# Side-chain preferences of a minibinder against a Roadblock/LAMTOR2 domain

The surface covered by the binder combined a helical face, made of small and hydrophobic residues with charges at either end, and a neighbouring loop bordered by strand residues. It belonged to a Roadblock/LAMTOR2 domain-containing protein from Actinomycetes, and the sequence used may represent one domain of that protein.

Target sequence: MSDTSPPHPLTEILTSLRDRVMGVSESVLSTADGLLVVADTDSSHAESVAALAAATLGVGRRMADQAGVGALREVVARCGSGHVIVMAVGDRALLTVMGDDGLDLAALQRESPATVERLSRALAADVAR

The starting design was an 86-residue minibinder that met this surface with its first two helices.

Starting sequence: SKEAFLRRARVLFLIFLHLRDAKEEGFMTAAAFVLTMKDQIENFRDHAFPGYDSPEAKKKFDEIEEAVENGDDDKAEEIFKYVLNN

In silico complex, binder last:
Amino acid sequence: MSDTSPPHPLTEILTSLRDRVMGVSESVLSTADGLLVVADTDSSHAESVAALAAATLGVGRRMADQAGVGALREVVARCGSGHVIVMAVGDRALLTVMGDDGLDLAALQRESPATVERLSRALAADVAR
Amino acid sequence: SKEAFLRRARVLFLIFLHLRDAKEEGFMTAAAFVLTMKDQIENFRDHAFPGYDSPEAKKKFDEIEEAVENGDDDKAEEIFKYVLNN
């Protein structure tokens, strides 16, 4: 690290999630409109993830409405060598978590509420404008 | 502002490119692509234009939606690029 500045609080929350949950490899925080906020991943990859996450939740919300099963909380893609999980952070942000073969999904589900709450608080304090 | 509008337009363009590629690779049908893009364009209109009232831009996004509906992905891409460069 060539930069001596302290990490952005949002970035620290993302790296903490990766450290606490086995198998989390990357995560991206973005707005509900698909605008990148911060990422624990490659920045060029992160913009595409942010855009795709917004589209994914939008389609998922339409499906939940059609099925009459209440408000969408998250979308889980179970893949051949990992998972992609897109979840709402308040009403204006999204967290996308990418996990490898070793992802402890149960641990992620246990840690997600606290992570979402920390992100929500940090967003309200820092980037609400 | 025009800057905020263009950032949102770039997001929609990225969505278009990825969904078009998914359709061309056989991961989604042409009908699903059109439905999904129409939803995304509608969402974009709701969030991008209140902060940037441009009749010219609104017309361009009407033209993009029509091109998508007609299966003319090259025309849609051309118009996106025009908006993002102007």

All structures and binding outcomes were computed predictions, with no affinity measurements behind them. Each trial mutated the best design so far, called the parent, and was compared with it.

## The first helix against the target loop and helical face

Trial 1 introduced R8->H, which left the modelled interaction about as strong as before. In the binder's first helix, R8 had formed a salt bridge with target D33 and rested against both D33 and L35 of the target loop. Histidine gave up the salt bridge but still touched both residues, suggesting that the charge pair was dispensable. The parent was retained.

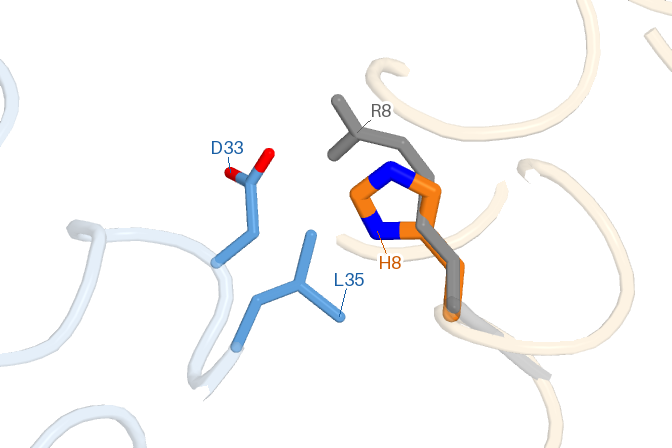
The R8->H mutation beside target D33 and L35, with the old side chain in gray, the new one in orange and target residues in blue. Each close-up shows one of several predicted models, with close polar atoms joined by dashes; the discussion ignores those that don't recur across predictions.

In trial 2, H18->E was predicted to weaken binding and was dropped. Further along the first helix, H18 had hydrogen-bonded to target S48 and lain against S48 and L52. The glutamate variant could not be placed reliably on the target. A flexible, charged side chain was plausibly a poor substitute for a ring that could both make a hydrogen bond and cover a leucine.

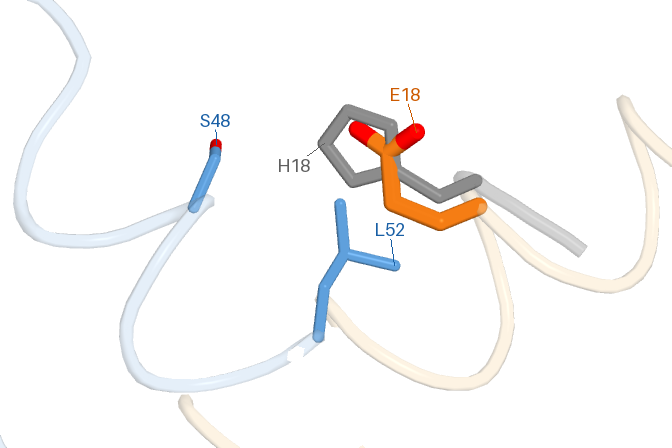
The H18->E mutation with target S48 and L52.

V11->M, in trial 3, was inferior by the score and was also discarded. Binder V11 had sat where the target's loop met its helical face, touching G34, L35 and A51. No dependable arrangement emerged for the variant, so crowding by the longer methionine was only a possible explanation.

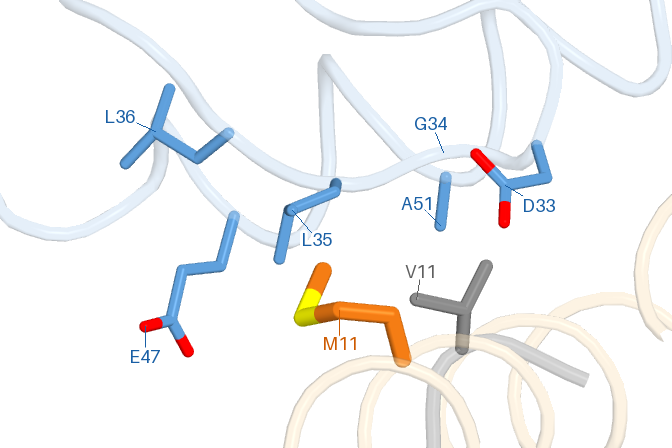
The V11->M mutation among target D33, G34, L35, L36, E47 and A51.

With V11->A in trial 4, the modelled interaction became stronger. Of valine's partners, alanine kept only target G34. Elsewhere, binder L19 reached target A55 and binder L35 reached target R62, while binder Q40 lost its contact with A55. The smaller side chain may have let the helices settle more favorably against the target. This variant became the parent.

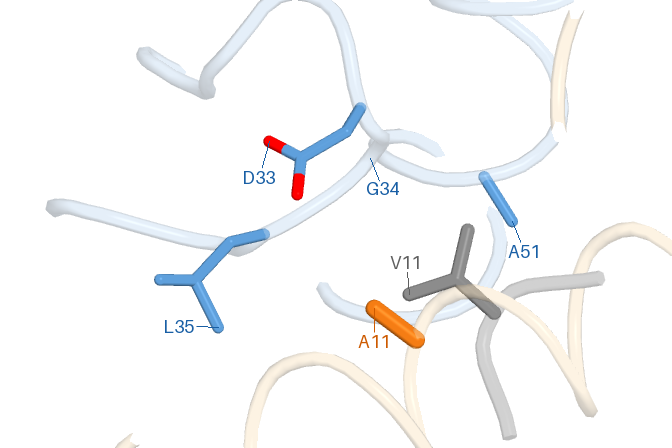
The V11->A mutation with target D33, G34, L35 and A51.

Trial 5, R8->K, weakened the modelled interaction and was not kept. Lysine preserved the salt bridge to target D33 but lost arginine's contact with target L35. Binder H47 also left D33, although binder N43 gained hydrogen bonds to target D33 and R92, and binder D39 came to rest against target R62. Read alongside trial 1, this suggested that covering the target leucine mattered more at position 8 than carrying a positive charge.

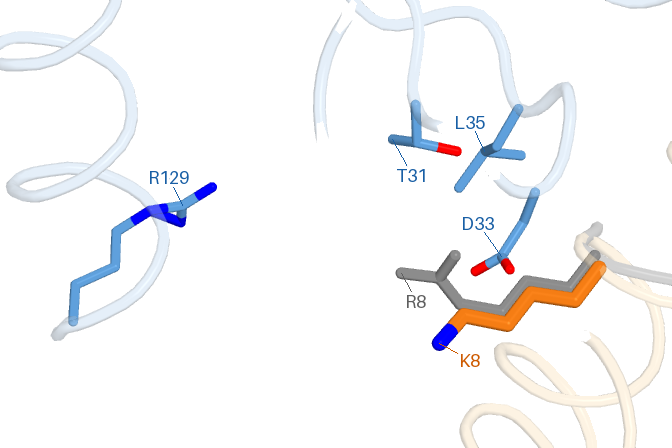
The R8->K mutation with target T31, D33, L35 and R129.

Trial 6 combined I15->V/D39->N, and the pair was inferior by the score. In the parent, which was retained, I15 on the first helix touched target A51, and D39 on the second formed a salt bridge with target R62. The variant's placement was uncertain. Valine has less reach and asparagine lacks the negative charge, so either mutation, or both, could have been responsible.

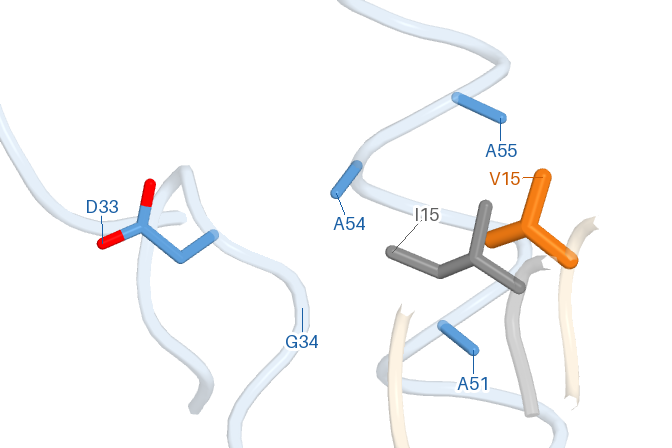
The I15->V mutation with target D33, G34, A51, A54 and A55.

In trial 7, A11->R was predicted to weaken binding greatly, and alanine stayed. Binder A11 had lain against target G34, whereas the arginine variant yielded no trustworthy complex. Contact with a glycine implies a close approach to the backbone, which probably left little room for a long, charged side chain.

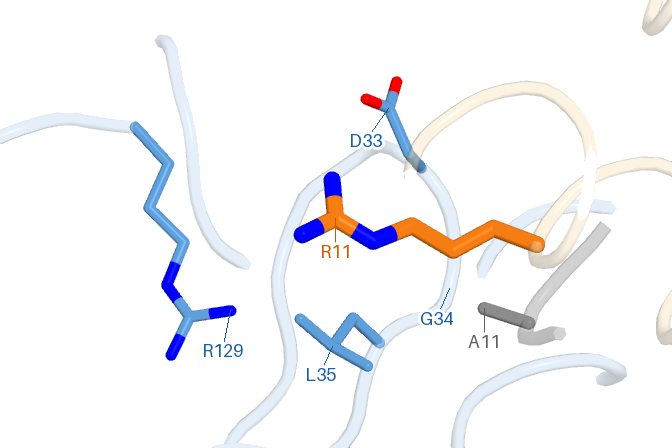
The A11->R mutation with target D33, G34, L35 and R129.

## The target loop and the flanking arginines

Trial 8 paired R8->H/H47->Y, and the modelled interaction became much stronger. Binder H8 replaced the salt bridge to target D33 with a hydrogen bond and lay against target D33 and L35. On the second helix, H47 had touched D33 and hydrogen-bonded to target R92. The larger tyrosine spread across target T31, A32, D33 and R92 and hydrogen-bonded to the R92 backbone. Binder R7 and A11 also gained contact with target L35, with A11 leaving G34.

Both mutations were carried forward. The broader aromatic contact was an attractive explanation, since R8->H had made little difference in trial 1, but neither mutation was tested alone in this parent.

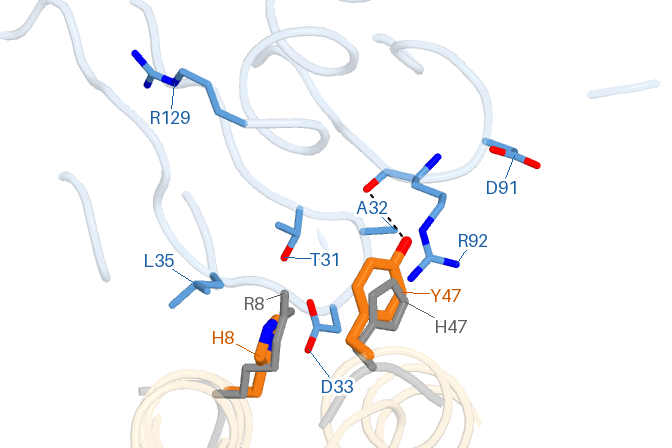
The R8->H/H47->Y mutations with target T31, A32, D33, L35, D91, R92 and R129.

Trial 9 placed L35->W in the binder's second helix and gave a design inferior by the score, which was set aside. Leucine and tryptophan both leaned on target R62, so the contacts did not explain the difference. The bulkier ring found no additional partner.

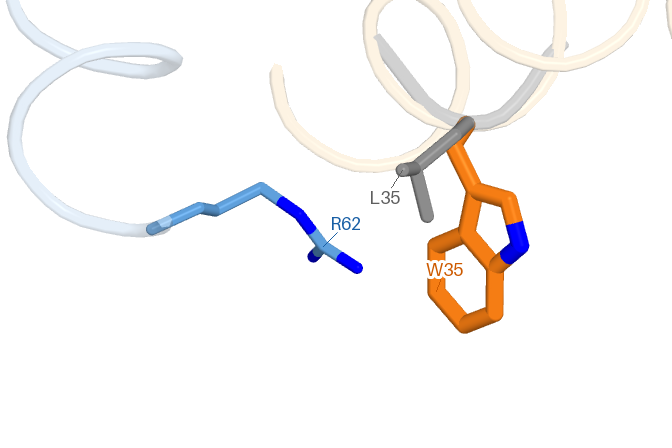
The binder's L35->W mutation beside target R62.

Y47->F, in trial 10, was predicted to strengthen binding and entered the parent. Phenylalanine covered target T31, A32, D33 and R92 as tyrosine had, but could not hydrogen-bond to the R92 backbone. The ring therefore appeared to be the useful feature. A hydroxyl must shed water to enter an interface, and its hydrogen bond here may not have repaid that cost.

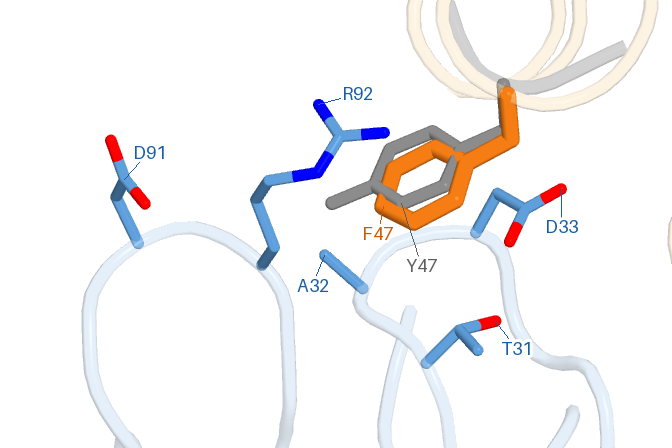
The Y47->F mutation with target T31, A32, D33, D91 and R92.

## The junction of the target loop and helical face

In trial 11, I15->F made the modelled interaction much weaker and was rejected. Binder I15 had touched only target A51, while phenylalanine reached A54 and A55 as well. However, binder L19 lost A55, and binder Q40 exchanged its hydrogen bond to the A54 backbone for one to the backbone of target D33, against which it now rested. The shallow alanine surface may have accommodated the ring only by displacing its neighbours.

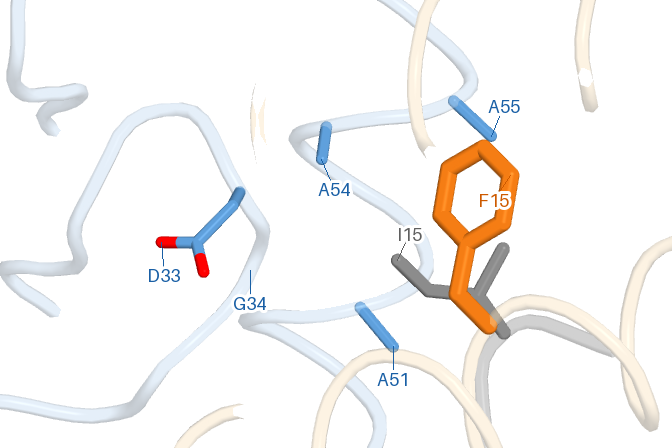
The I15->F mutation with target D33, G34, A51, A54 and A55.

Trial 12, A11->L, was far inferior by the score, leaving the parent unchanged. Alanine had touched target L35, and the leucine variant had no well-defined position on the target. Since methionine, arginine and leucine had all fared poorly here, and alanine had outperformed valine, size seemed to be the main constraint.

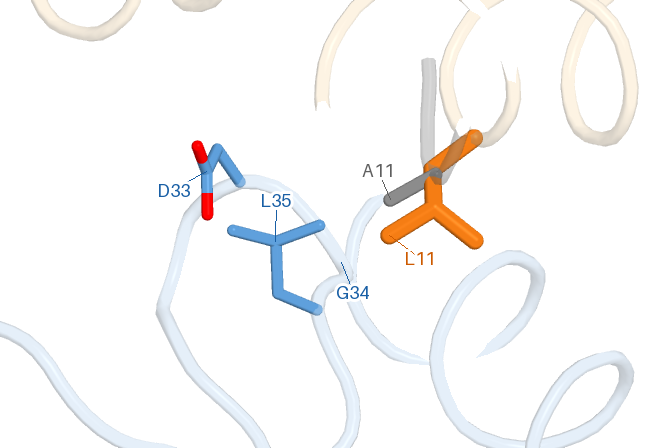
The A11->L mutation with target D33, G34 and L35.

## Polar contacts and their neighbours

D46->A, in trial 13, left predicted binding essentially unchanged and was not adopted. On the binder's second helix, D46 had formed a salt bridge with target R92, whereas alanine made no persistent contact with the target. The bridge apparently contributed little overall, as is common when water competes for both charges.

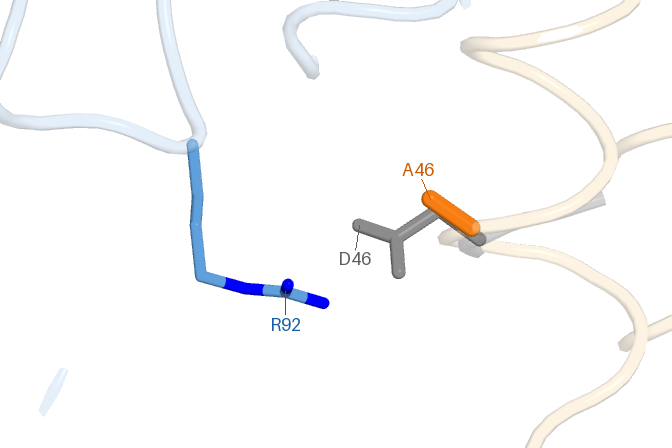
The D46->A mutation beside target R92.

For L19->F/D46->E, in trial 14, the prediction was much weaker binding, and neither mutation was kept. On the first helix, F19 touched target A55 as leucine had, while E46 only grazed target R92 in place of the salt bridge. Binder D39 and Q40 gained packing against target R62 and A55, respectively. The tolerance of alanine at position 46 cast suspicion on the bulky phenylalanine, but a penalty from the longer glutamate could not be excluded.

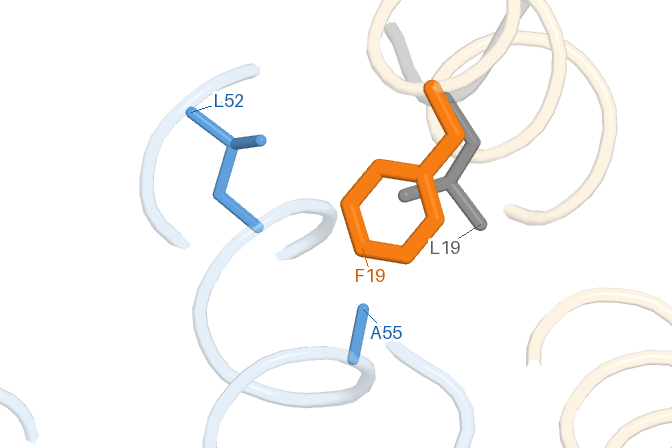
The L19->F mutation with target L52 and A55.

Trial 15 introduced H8->A, and the modelled interaction weakened sharply. Binder H8 had hydrogen-bonded to target D33 and covered target L35, and the variant could not be positioned with confidence. A methyl group cannot form that bond and was probably too short to cover the leucine. Histidine was retained.

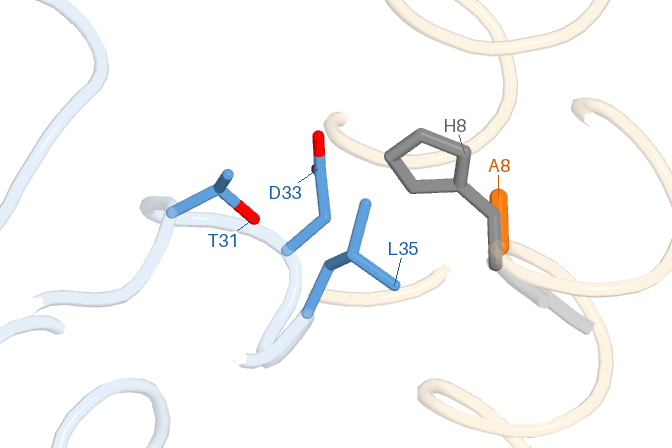
The H8->A mutation with target T31, D33 and L35.

In trial 16, D39->L proved inferior by the score and was discarded. Leucine lay against target R62 but could not reproduce aspartate's salt bridge. Binder L35 also lost its contact with R62, although binder T36 gained one with target V59. The result suggested a preference for negative charge at position 39, consistent with trial 6.

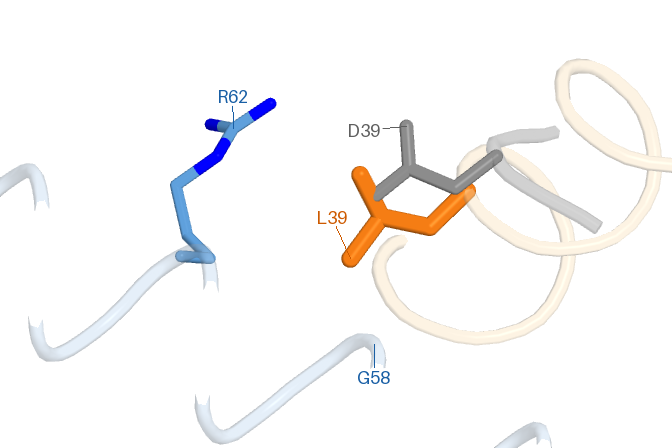
The D39->L mutation with target G58 and R62.

## The interface as a whole

The best design was the variant from trial 10, which differed from the start by R8->H/V11->A/H47->F. It was far superior to the starting design by the score, and its interface was predicted with confidence.

Final sequence: SKEAFLRHARALFLIFLHLRDAKEEGFMTAAAFVLTMKDQIENFRDFAFPGYDSPEAKKKFDEIEEAVENGDDDKAEEIFKYVLNN

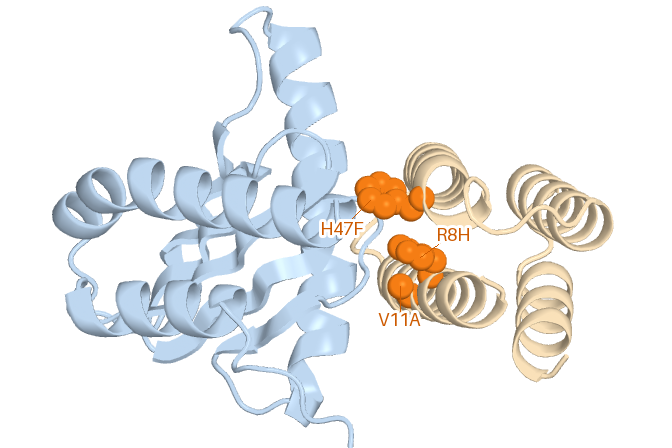
The whole final complex, with the target in pale blue, the binder in pale orange and side chains that differ from the start as orange spheres.

Around the target loop, the predictions favored a side chain at binder position 8 that both engaged target D33 and covered target L35, as histidine did. They also favored a very small residue at position 11 and a nonpolar aromatic ring at position 47, lying across target T31, A32, D33 and R92. Along the helical face, they favored keeping binder H18 against target S48 and L52, aliphatic residues at positions 15 and 19 against target A51 and A55, and binder L35 and D39 beside target R62. The salt bridge from binder position 46 appeared optional.

By the same predictions, the choices to avoid were lysine or alanine at position 8, larger residues at 11, glutamate at 18, loss of the charge at 39, and bulky aromatic rings at 15, 35 and possibly 19.